User: A glutamine sits beside two isoleucines on a helix of my target, a ribosomal protein/NADH dehydrogenase domain-containing protein from Glomeromycetes. I have a nanobody design for that site.

Target: MSKNIVKKIPISNLSRKIIDLRTGLGAVKLKPVVKKISLVYSVKNDNAGARYFKKENLPRIIYNNPGLPIEVSVLKEKGVKPTLTIEFDNSKDEIIDLTKKMSEDICIEFIQITDAKPAILI

Starting nanobody: QVQLVESGGGLVQAGGSLRLSCAASGSISSLKWMGWYRQAPGKQRDFLAVIFNNGSIFYADSVKGRFTISRDNAKNTAYLQMNSLKVEDTAVYYCAANDRRSRSSPYWGQGTQVTVSS

The two are predicted to dock like this:
Amino acid sequence: MSKNIVKKIPISNLSRKIIDLRTGLGAVKLKPVVKKISLVYSVKNDNAGARYFKKENLPRIIYNNPGLPIEVSVLKEKGVKPTLTIEFDNSKDEIIDLTKKMSEDICIEFIQITDAKPAILI
Amino acid sequence: QVQLVESGGGLVQAGGSLRLSCAASGSISSLKWMGWYRQAPGKQRDFLAVIFNNGSIFYADSVKGRFTISRDNAKNTAYLQMNSLKVEDTAVYYCAANDRRSRSSPYWGQGTQVTVSS
């Protein structure tokens, strides 16, 4: 993971960045039945939970599930209900209403619904 | 309906340890996860750790390596082992849990105070 170079980027800084994506809330491997994830919210609403989910949790999900289609739609219209949609291969889509939820709670609900497991099993 | 009761809070010196307990009662067979949060005065409630029915565990970055969540299924009790405590860990600690019938609001305990003195 780390390289020694002449200028020497501190190994702890690089390792910490990669560890942040491989551990923590959102660092999960999804089951193969999960086919697509779609996040929708509007900048015109109070959608702090959705914004922080996109910023803090979603990068971990993306990093640990390469090839999974993930769409993010950030709209400019008022009245858009913020949602996280999970498409499954063999069942109906699940839609999480993100209204007034904190990003960590959104991520916990996502993990519950998908039955996801930690990306690193220790 | 689920009731959560936290215990184990108190005053401890920096560098010390505490173990918090959260006993769940009521309709607990449907619980999907139990977790710990904290709230310091004037601050937003912070997520700390969660344990799911399938055994999966996740921590907030701020406490990873210092805090350990576990669960005793026979007692329906979740624990938070807190080591290397810092003054910044001073807060009211809350237990949370949710069941498969509700996706919007977890059950919350009343909280237990943890005070870390330097």
């Amino acid at each position: 993971m780390s390289k020694n170079i002449v200028k020497k980027i501190p190994i702890s800084n690089l390792s910490r960045k990669i560890i942040d994506l491989r551990t923590g809330l959102g660092a999960v491997k999804l089951k193969p039945v999960v086919k697509k994830i779609s996040l929708v919210y509007s900048v015109k609403n109070d959608n702090a939970g959705a914004r922080y989910f996109k910023k803090e949790n979603l990068p971990r999900i993306i990093y640990n599930n390469p090839g999974l289609p993930i769409e993010v739609s950030v709209l400019k219209e008022k009245g858009v209900k913020p949602t996280l949609t999970i498409e499954f291969d063999n069942s109906k889509d699940e839609i999480i209403d993100l209204t007034k939820k904190m990003s960590e709670d959104i991520c916990i609900e996502f993990i519950q619904i998908t039955d996801a497991k930690p990306a690193i099993l220790i | 309906q689920v009731q959560l009761v936290e215990s184990g809070g108190g005053l401890v010196q920096a560098g010390g340890s505490l173990r918090l307990s959260c006993a769940a009662s009521g309709s607990i067979s449907s619980l999907k996860w139990m977790g710990w949060y904290r709230q310091a005065p004037g601050k937003q409630r912070d997520f700390l750790a969660v344990i799911f029915n399938n055994g999966s565990i996740f921590y907030a970055d701020s406490v990873k390596g210092r805090f350990t969540i576990s669960r005793d299924n026979a007692k329906n009790t979740a624990y938070l082992q807190m080591n290397s405590l810092k003054v910044e860990d001073t807060a009211v600690y809350y237990c949370a849990a949710n069941d498969r019938r509700s996706r919007s609001s977890p059950y919350w305990g009343q909280g237990t105070q943890v005070t870390v003195s330097s």

How should I read your answers?

Advisor: Every structure and binding change here is computed, not measured. Numbering runs sequentially along each chain, without an antibody scheme. Each candidate mutates the baseline, the best nanobody so far, and is compared with it.

User: True or false: R103L would boost affinity for the target.

Advisor: False; predicted affinity stays about level. Arg103, in CDR3, forms a salt bridge with target Glu94. Leucine gives that up and only grazes target Lys101, so the bridge seems dispensable. The baseline stands.

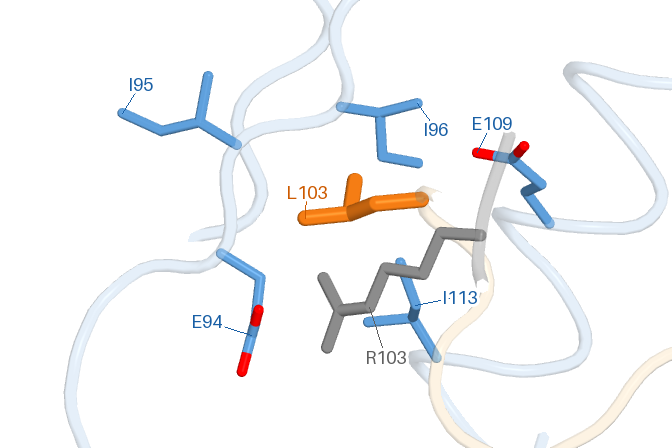
R103L near target Glu94, Glu109 and Ile113, with the old side chain gray, the new one orange and target residues blue. These views use one predicted model apiece and draw its polar contacts as dashes; the text counts only contacts that most of the models share.

User: Is F52W something I'd regret ordering?

Advisor: Probably; predicted binding gets far worse. Phe52, in CDR2, rests against target Ile108, Ile111 and Gln112. With tryptophan, no reliable binding arrangement emerges. The larger ring may not fit this mostly hydrophobic patch.

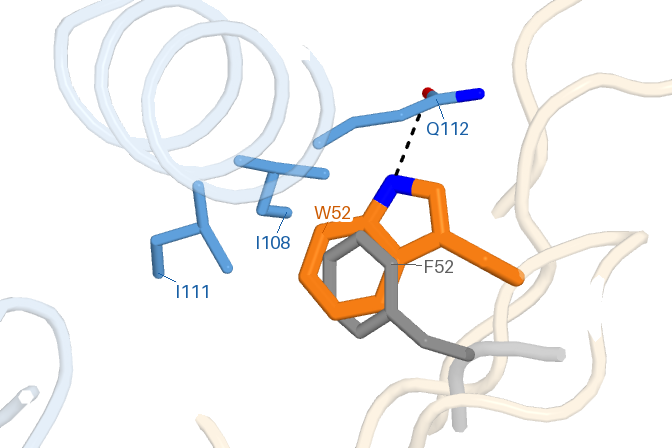
F52W with target Ile108, Ile111 and Gln112.

User: Determine whether binding rises after F52V.

Advisor: No, it falls sharply in the prediction, and the nanobody again has no dependable placement. Valine is hydrophobic, but probably too short to cover the isoleucines that the phenyl ring reaches.

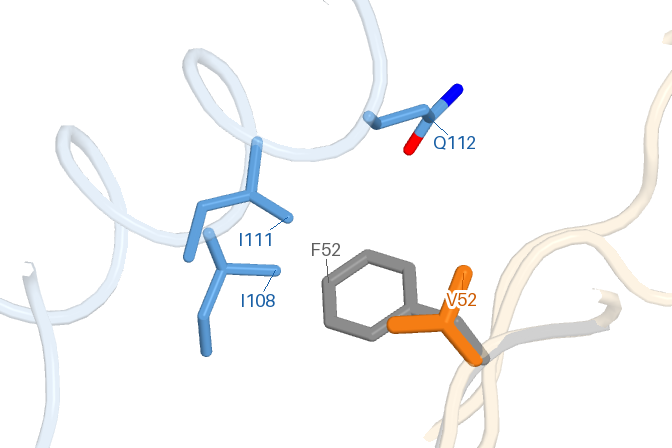
F52V laid onto the baseline's pose, with target Ile108, Ile111 and Gln112.

User: Is the R103M variant a weaker or stronger partner?

Advisor: Apparently neither, as modelled. Methionine trades the salt bridge to target Glu94 for packing against target Glu109. As with leucine, losing the charge costs little, and the baseline is unchanged.

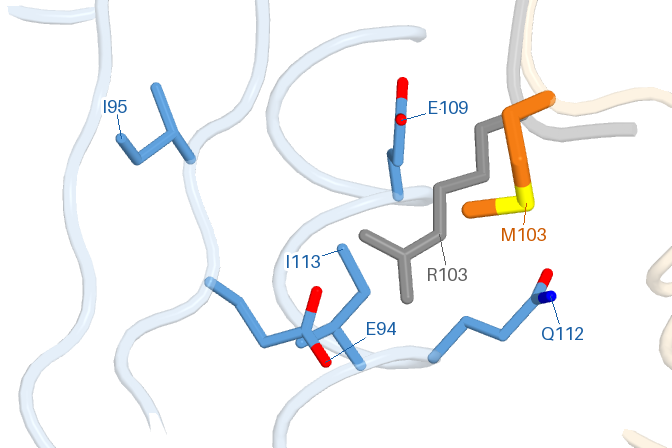
R103M with target Glu94, Glu109, Gln112 and Ile113.

User: Is binding diminished in the F52M variant?

Advisor: Yes, predicted binding is greatly diminished, and the complex cannot be placed with confidence. Methionine is close to phenylalanine in size, but flexible. Together with tryptophan and valine, it suggests that the target's helix favors a flat, rigid ring of just this size. Phe52 stays.

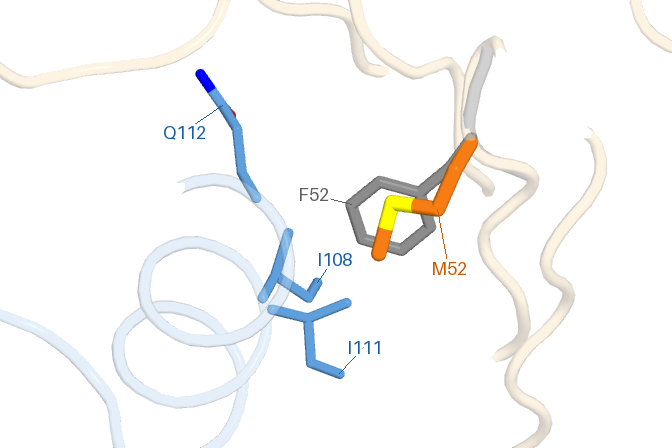
F52M laid onto the baseline's pose, with target Ile108, Ile111 and Gln112.

User: True or false: Y59N would boost affinity.

Advisor: False; computed affinity hardly moves. Tyr59, in CDR2, only brushes target Gly24 and Leu25, and asparagine does the same. The ring seems to contribute little, and the baseline holds.

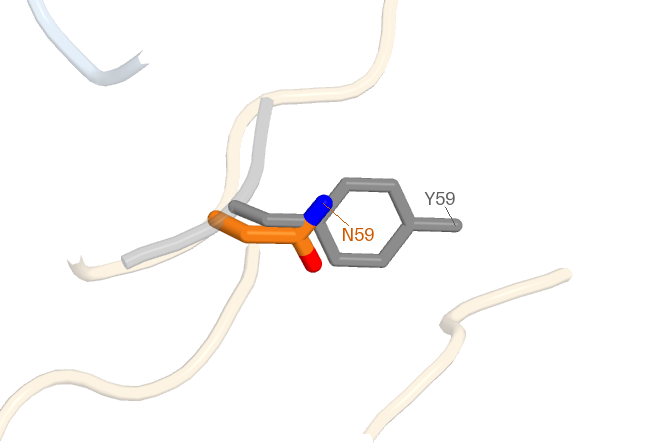
Y59N, with no target residue close enough to be drawn.

User: Would I regret ordering W33T?

Advisor: Probably; binding is expected to be much worse. Trp33, in CDR1, lies against target Ile108 and hydrogen-bonds to target Gln112. With threonine, the docking becomes uncertain. A small side chain presumably cannot replace an indole, which offers both a broad nonpolar face and a hydrogen-bond donor.

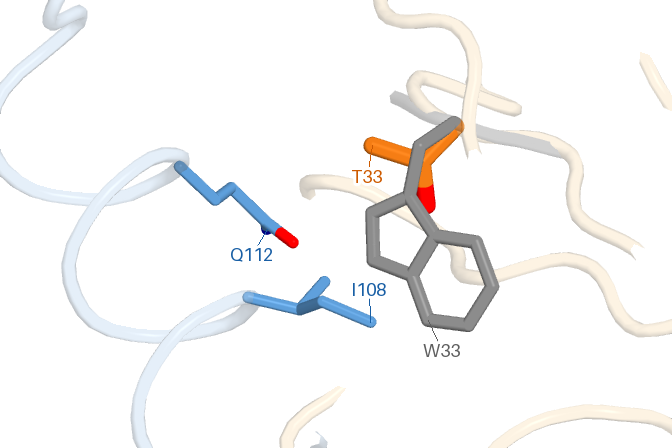
W33T laid onto the baseline's pose, with target Ile108 and Gln112.

User: Determine whether binding rises after F58I.

Advisor: No, predicted binding drops steeply. Phe58, in CDR2, spans target Leu25, Val28, Ile111 and Pro118, linking loops and helix. The isoleucine variant finds no convincing pose, perhaps because a branched side chain cannot cover so wide a surface. The starting design remains the baseline.

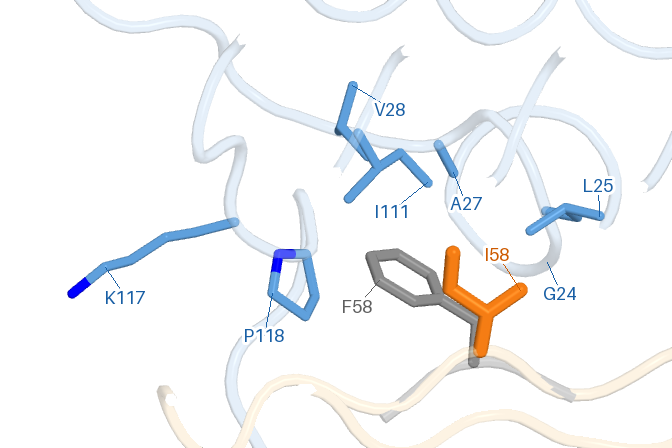
F58I laid onto the baseline's pose, with target Leu25, Val28, Ile111 and Pro118.

User: Is the D99T variant a weaker or stronger partner?

Advisor: Stronger, it appears from the prediction. Asp99, in CDR3, scarcely reaches target Gln112. Thr99 forms a backbone hydrogen bond with it, and the nanobody's Trp33 now packs against that glutamine too. Since the bond involves the backbone, threonine may help by letting the loop settle closer. D99T joins the baseline.

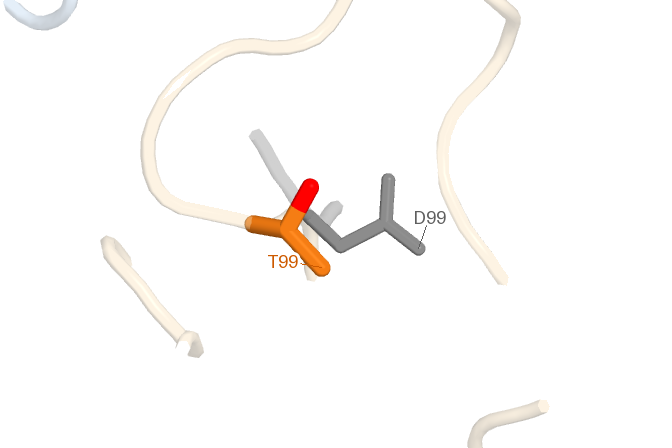
D99T, with no target residue close enough to be drawn.

User: Is binding diminished in the Y59D variant?

Advisor: Yes, heavily, according to the prediction. Aspartate loses tyrosine's faint contact with target Gly24 and Leu25, too little to explain such a drop. The similarly sized asparagine is tolerated, so the negative charge is the likely problem. Tyr59 stays.

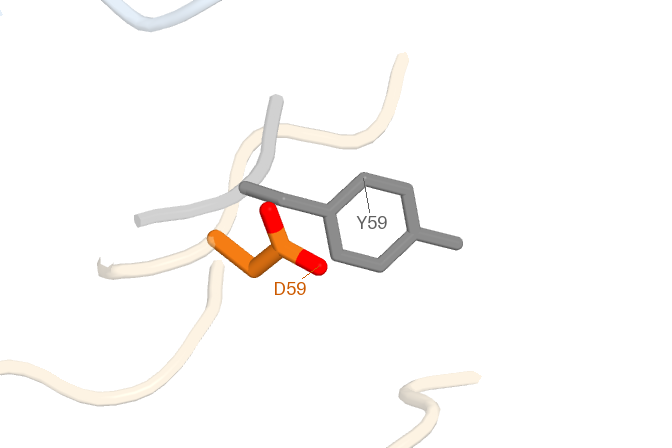
Y59D, with no target residue close enough to be drawn.

User: True or false: R101V would boost affinity.

Advisor: True, predicted affinity goes up. Arg101, in CDR3, just skims target Gln112, while valine makes no lasting contact. The nanobody's Trp33 also loses its packing on that glutamine, so the contacts do not explain the gain. R101V is carried forward alongside D99T.

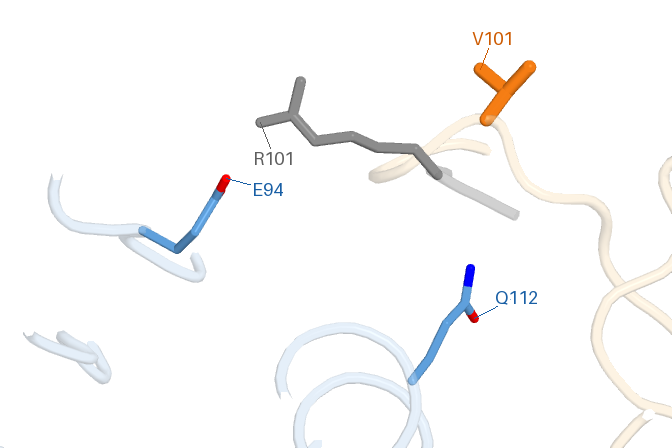
R101V with target Glu94 and Gln112.

User: Is S56G something I'd regret ordering?

Advisor: No, it greatly improves predicted binding. Ser56, in CDR2, sits against target Pro118, which glycine hardly meets. The nanobody's Asn54 gains a hydrogen bond to the backbone of target Ala116, and its Trp33 packs on target Gln112 again, though Phe52 lets go of that residue. Its Phe58 shifts from target Val28 and Ile111 toward Gly24.

Glycine's small size and backbone freedom may let CDR2 fit better against the target's loop. S56G enters the baseline.

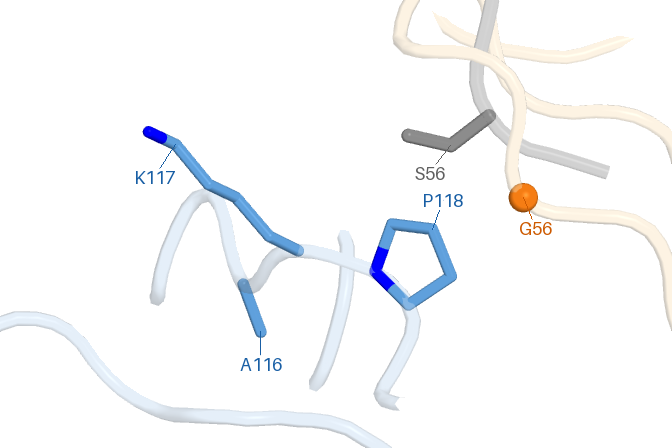
S56G with target Ala116, Lys117 and Pro118.

User: Determine whether binding rises after G56V.

Advisor: No, the modelled binding falls a long way. Valine restores packing on target Pro118, and the nanobody's Phe58 regains target Ile111. But its Asn54 loses the bond to target Ala116, and its Asn98 comes off target Gln112. Like serine, valine may hold CDR2 away from its better position. Gly56 stays.

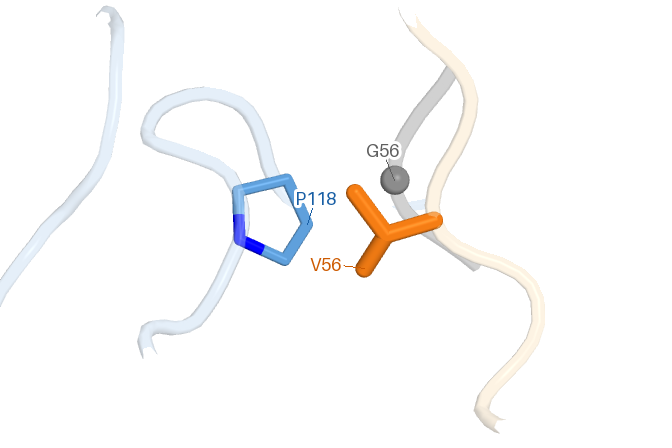
G56V with target Pro118.

User: Is the F58W variant a weaker or stronger partner?

Advisor: Apparently neither; the prediction is about even. Phe58 now lies along target Thr23, Gly24, Leu25 and Ala27. Tryptophan keeps Gly24 and Leu25, hydrogen-bonds to the Gly24 backbone, and reaches target Val28, Ile111 and Pro118. The nanobody's Phe52 also regains target Gln112. This surface seems to accept either aromatic ring, but the new contacts bring no clear advantage, so the baseline keeps Phe58.

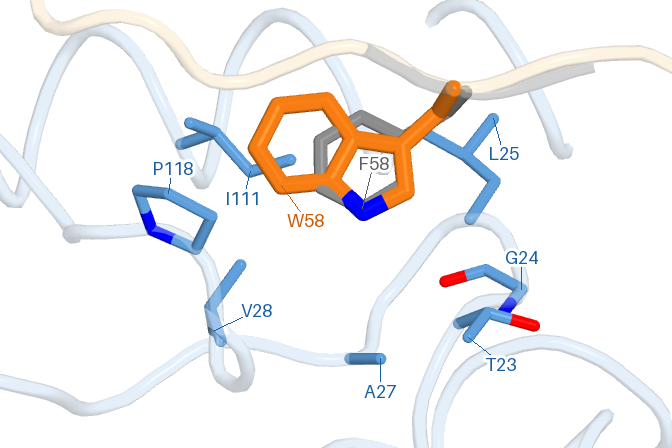
F58W with target Gly24, Leu25, Val28, Ile111 and Pro118.

User: Is binding diminished by W33T on the current baseline?

Advisor: Yes, predicted binding is again far lower. Threonine only grazes target Ile108 and Gln112, and tryptophan's hydrogen bond is gone. The nanobody also loses Lys32's salt bridge to target Asp115 and Ser102's backbone bond to target Gln112. New contacts from its Phe58 to target Val28 and its Lys64 to target Thr23 do not compensate.

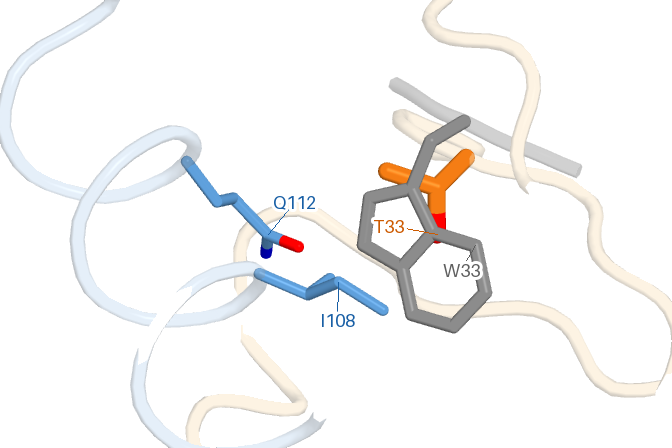
W33T with target Ile108 and Gln112.

User: True or false: W33I would boost affinity.

Advisor: False; expected affinity goes far down. The nanobody adopts a different pose, with Ile33 against target Ile122 instead of Ile108 and Gln112. Hydrophobicity alone seems insufficient, since isoleucine lacks both the indole's reach and its donor. Trp33 stays.

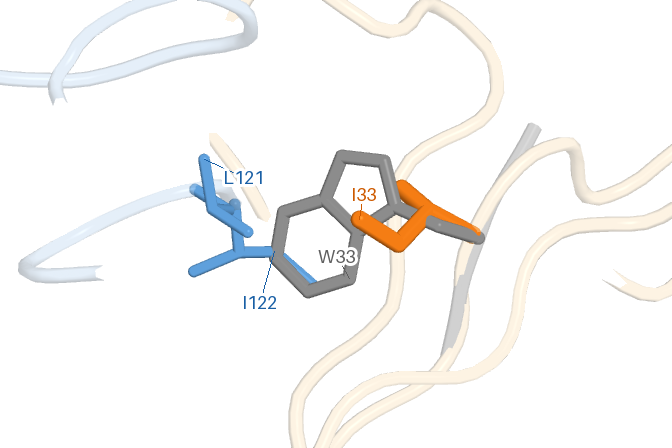
W33I with the baseline nanobody laid onto the new pose, near target Leu121 and Ile122.

User: Which design comes out best, and what does this target want?

Advisor: The best carries S56G, D99T and R101V. It is predicted to bind far better than the start, with a confidently modelled interface.

Final nanobody: QVQLVESGGGLVQAGGSLRLSCAASGSISSLKWMGWYRQAPGKQRDFLAVIFNNGGIFYADSVKGRFTISRDNAKNTAYLQMNSLKVEDTAVYYCAANTRVSRSSPYWGQGTQVTVSS

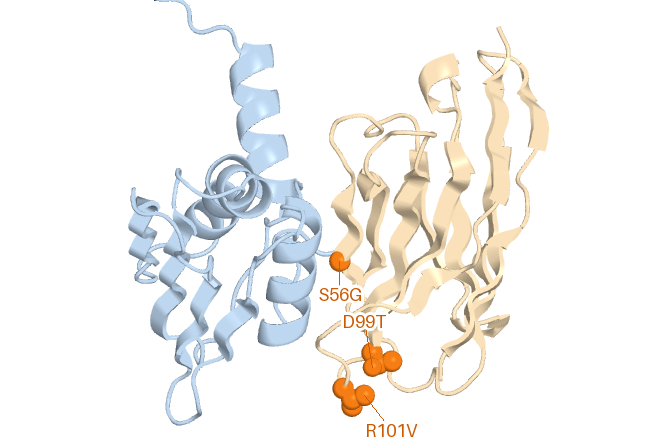
The final complex, with the target pale blue, the nanobody pale orange and the mutated side chains as orange spheres.

The predictions favor aromatic side chains over the target's hydrophobic patch: tryptophan at nanobody position 33 against Ile108 and Gln112, phenylalanine at 52 against Ile108 and Ile111, and phenylalanine or tryptophan at 58 along the loop around Leu25. They favor glycine at 56, opposite target Pro118, and uncharged threonine and valine at 99 and 101, with CDR3 making backbone hydrogen bonds to target Gln112.

In the framework, Phe47 covers target Leu25, Glu104 and Ile108, while Tyr37 and Arg45 engage target Asp105, though no candidate tests them. Position 103 tolerates losing its charge, and 59 its ring. The predictions argue against non-aromatic replacements at 33, 52 or 58, a larger ring at 52, added bulk at 56 and a negative charge at 59.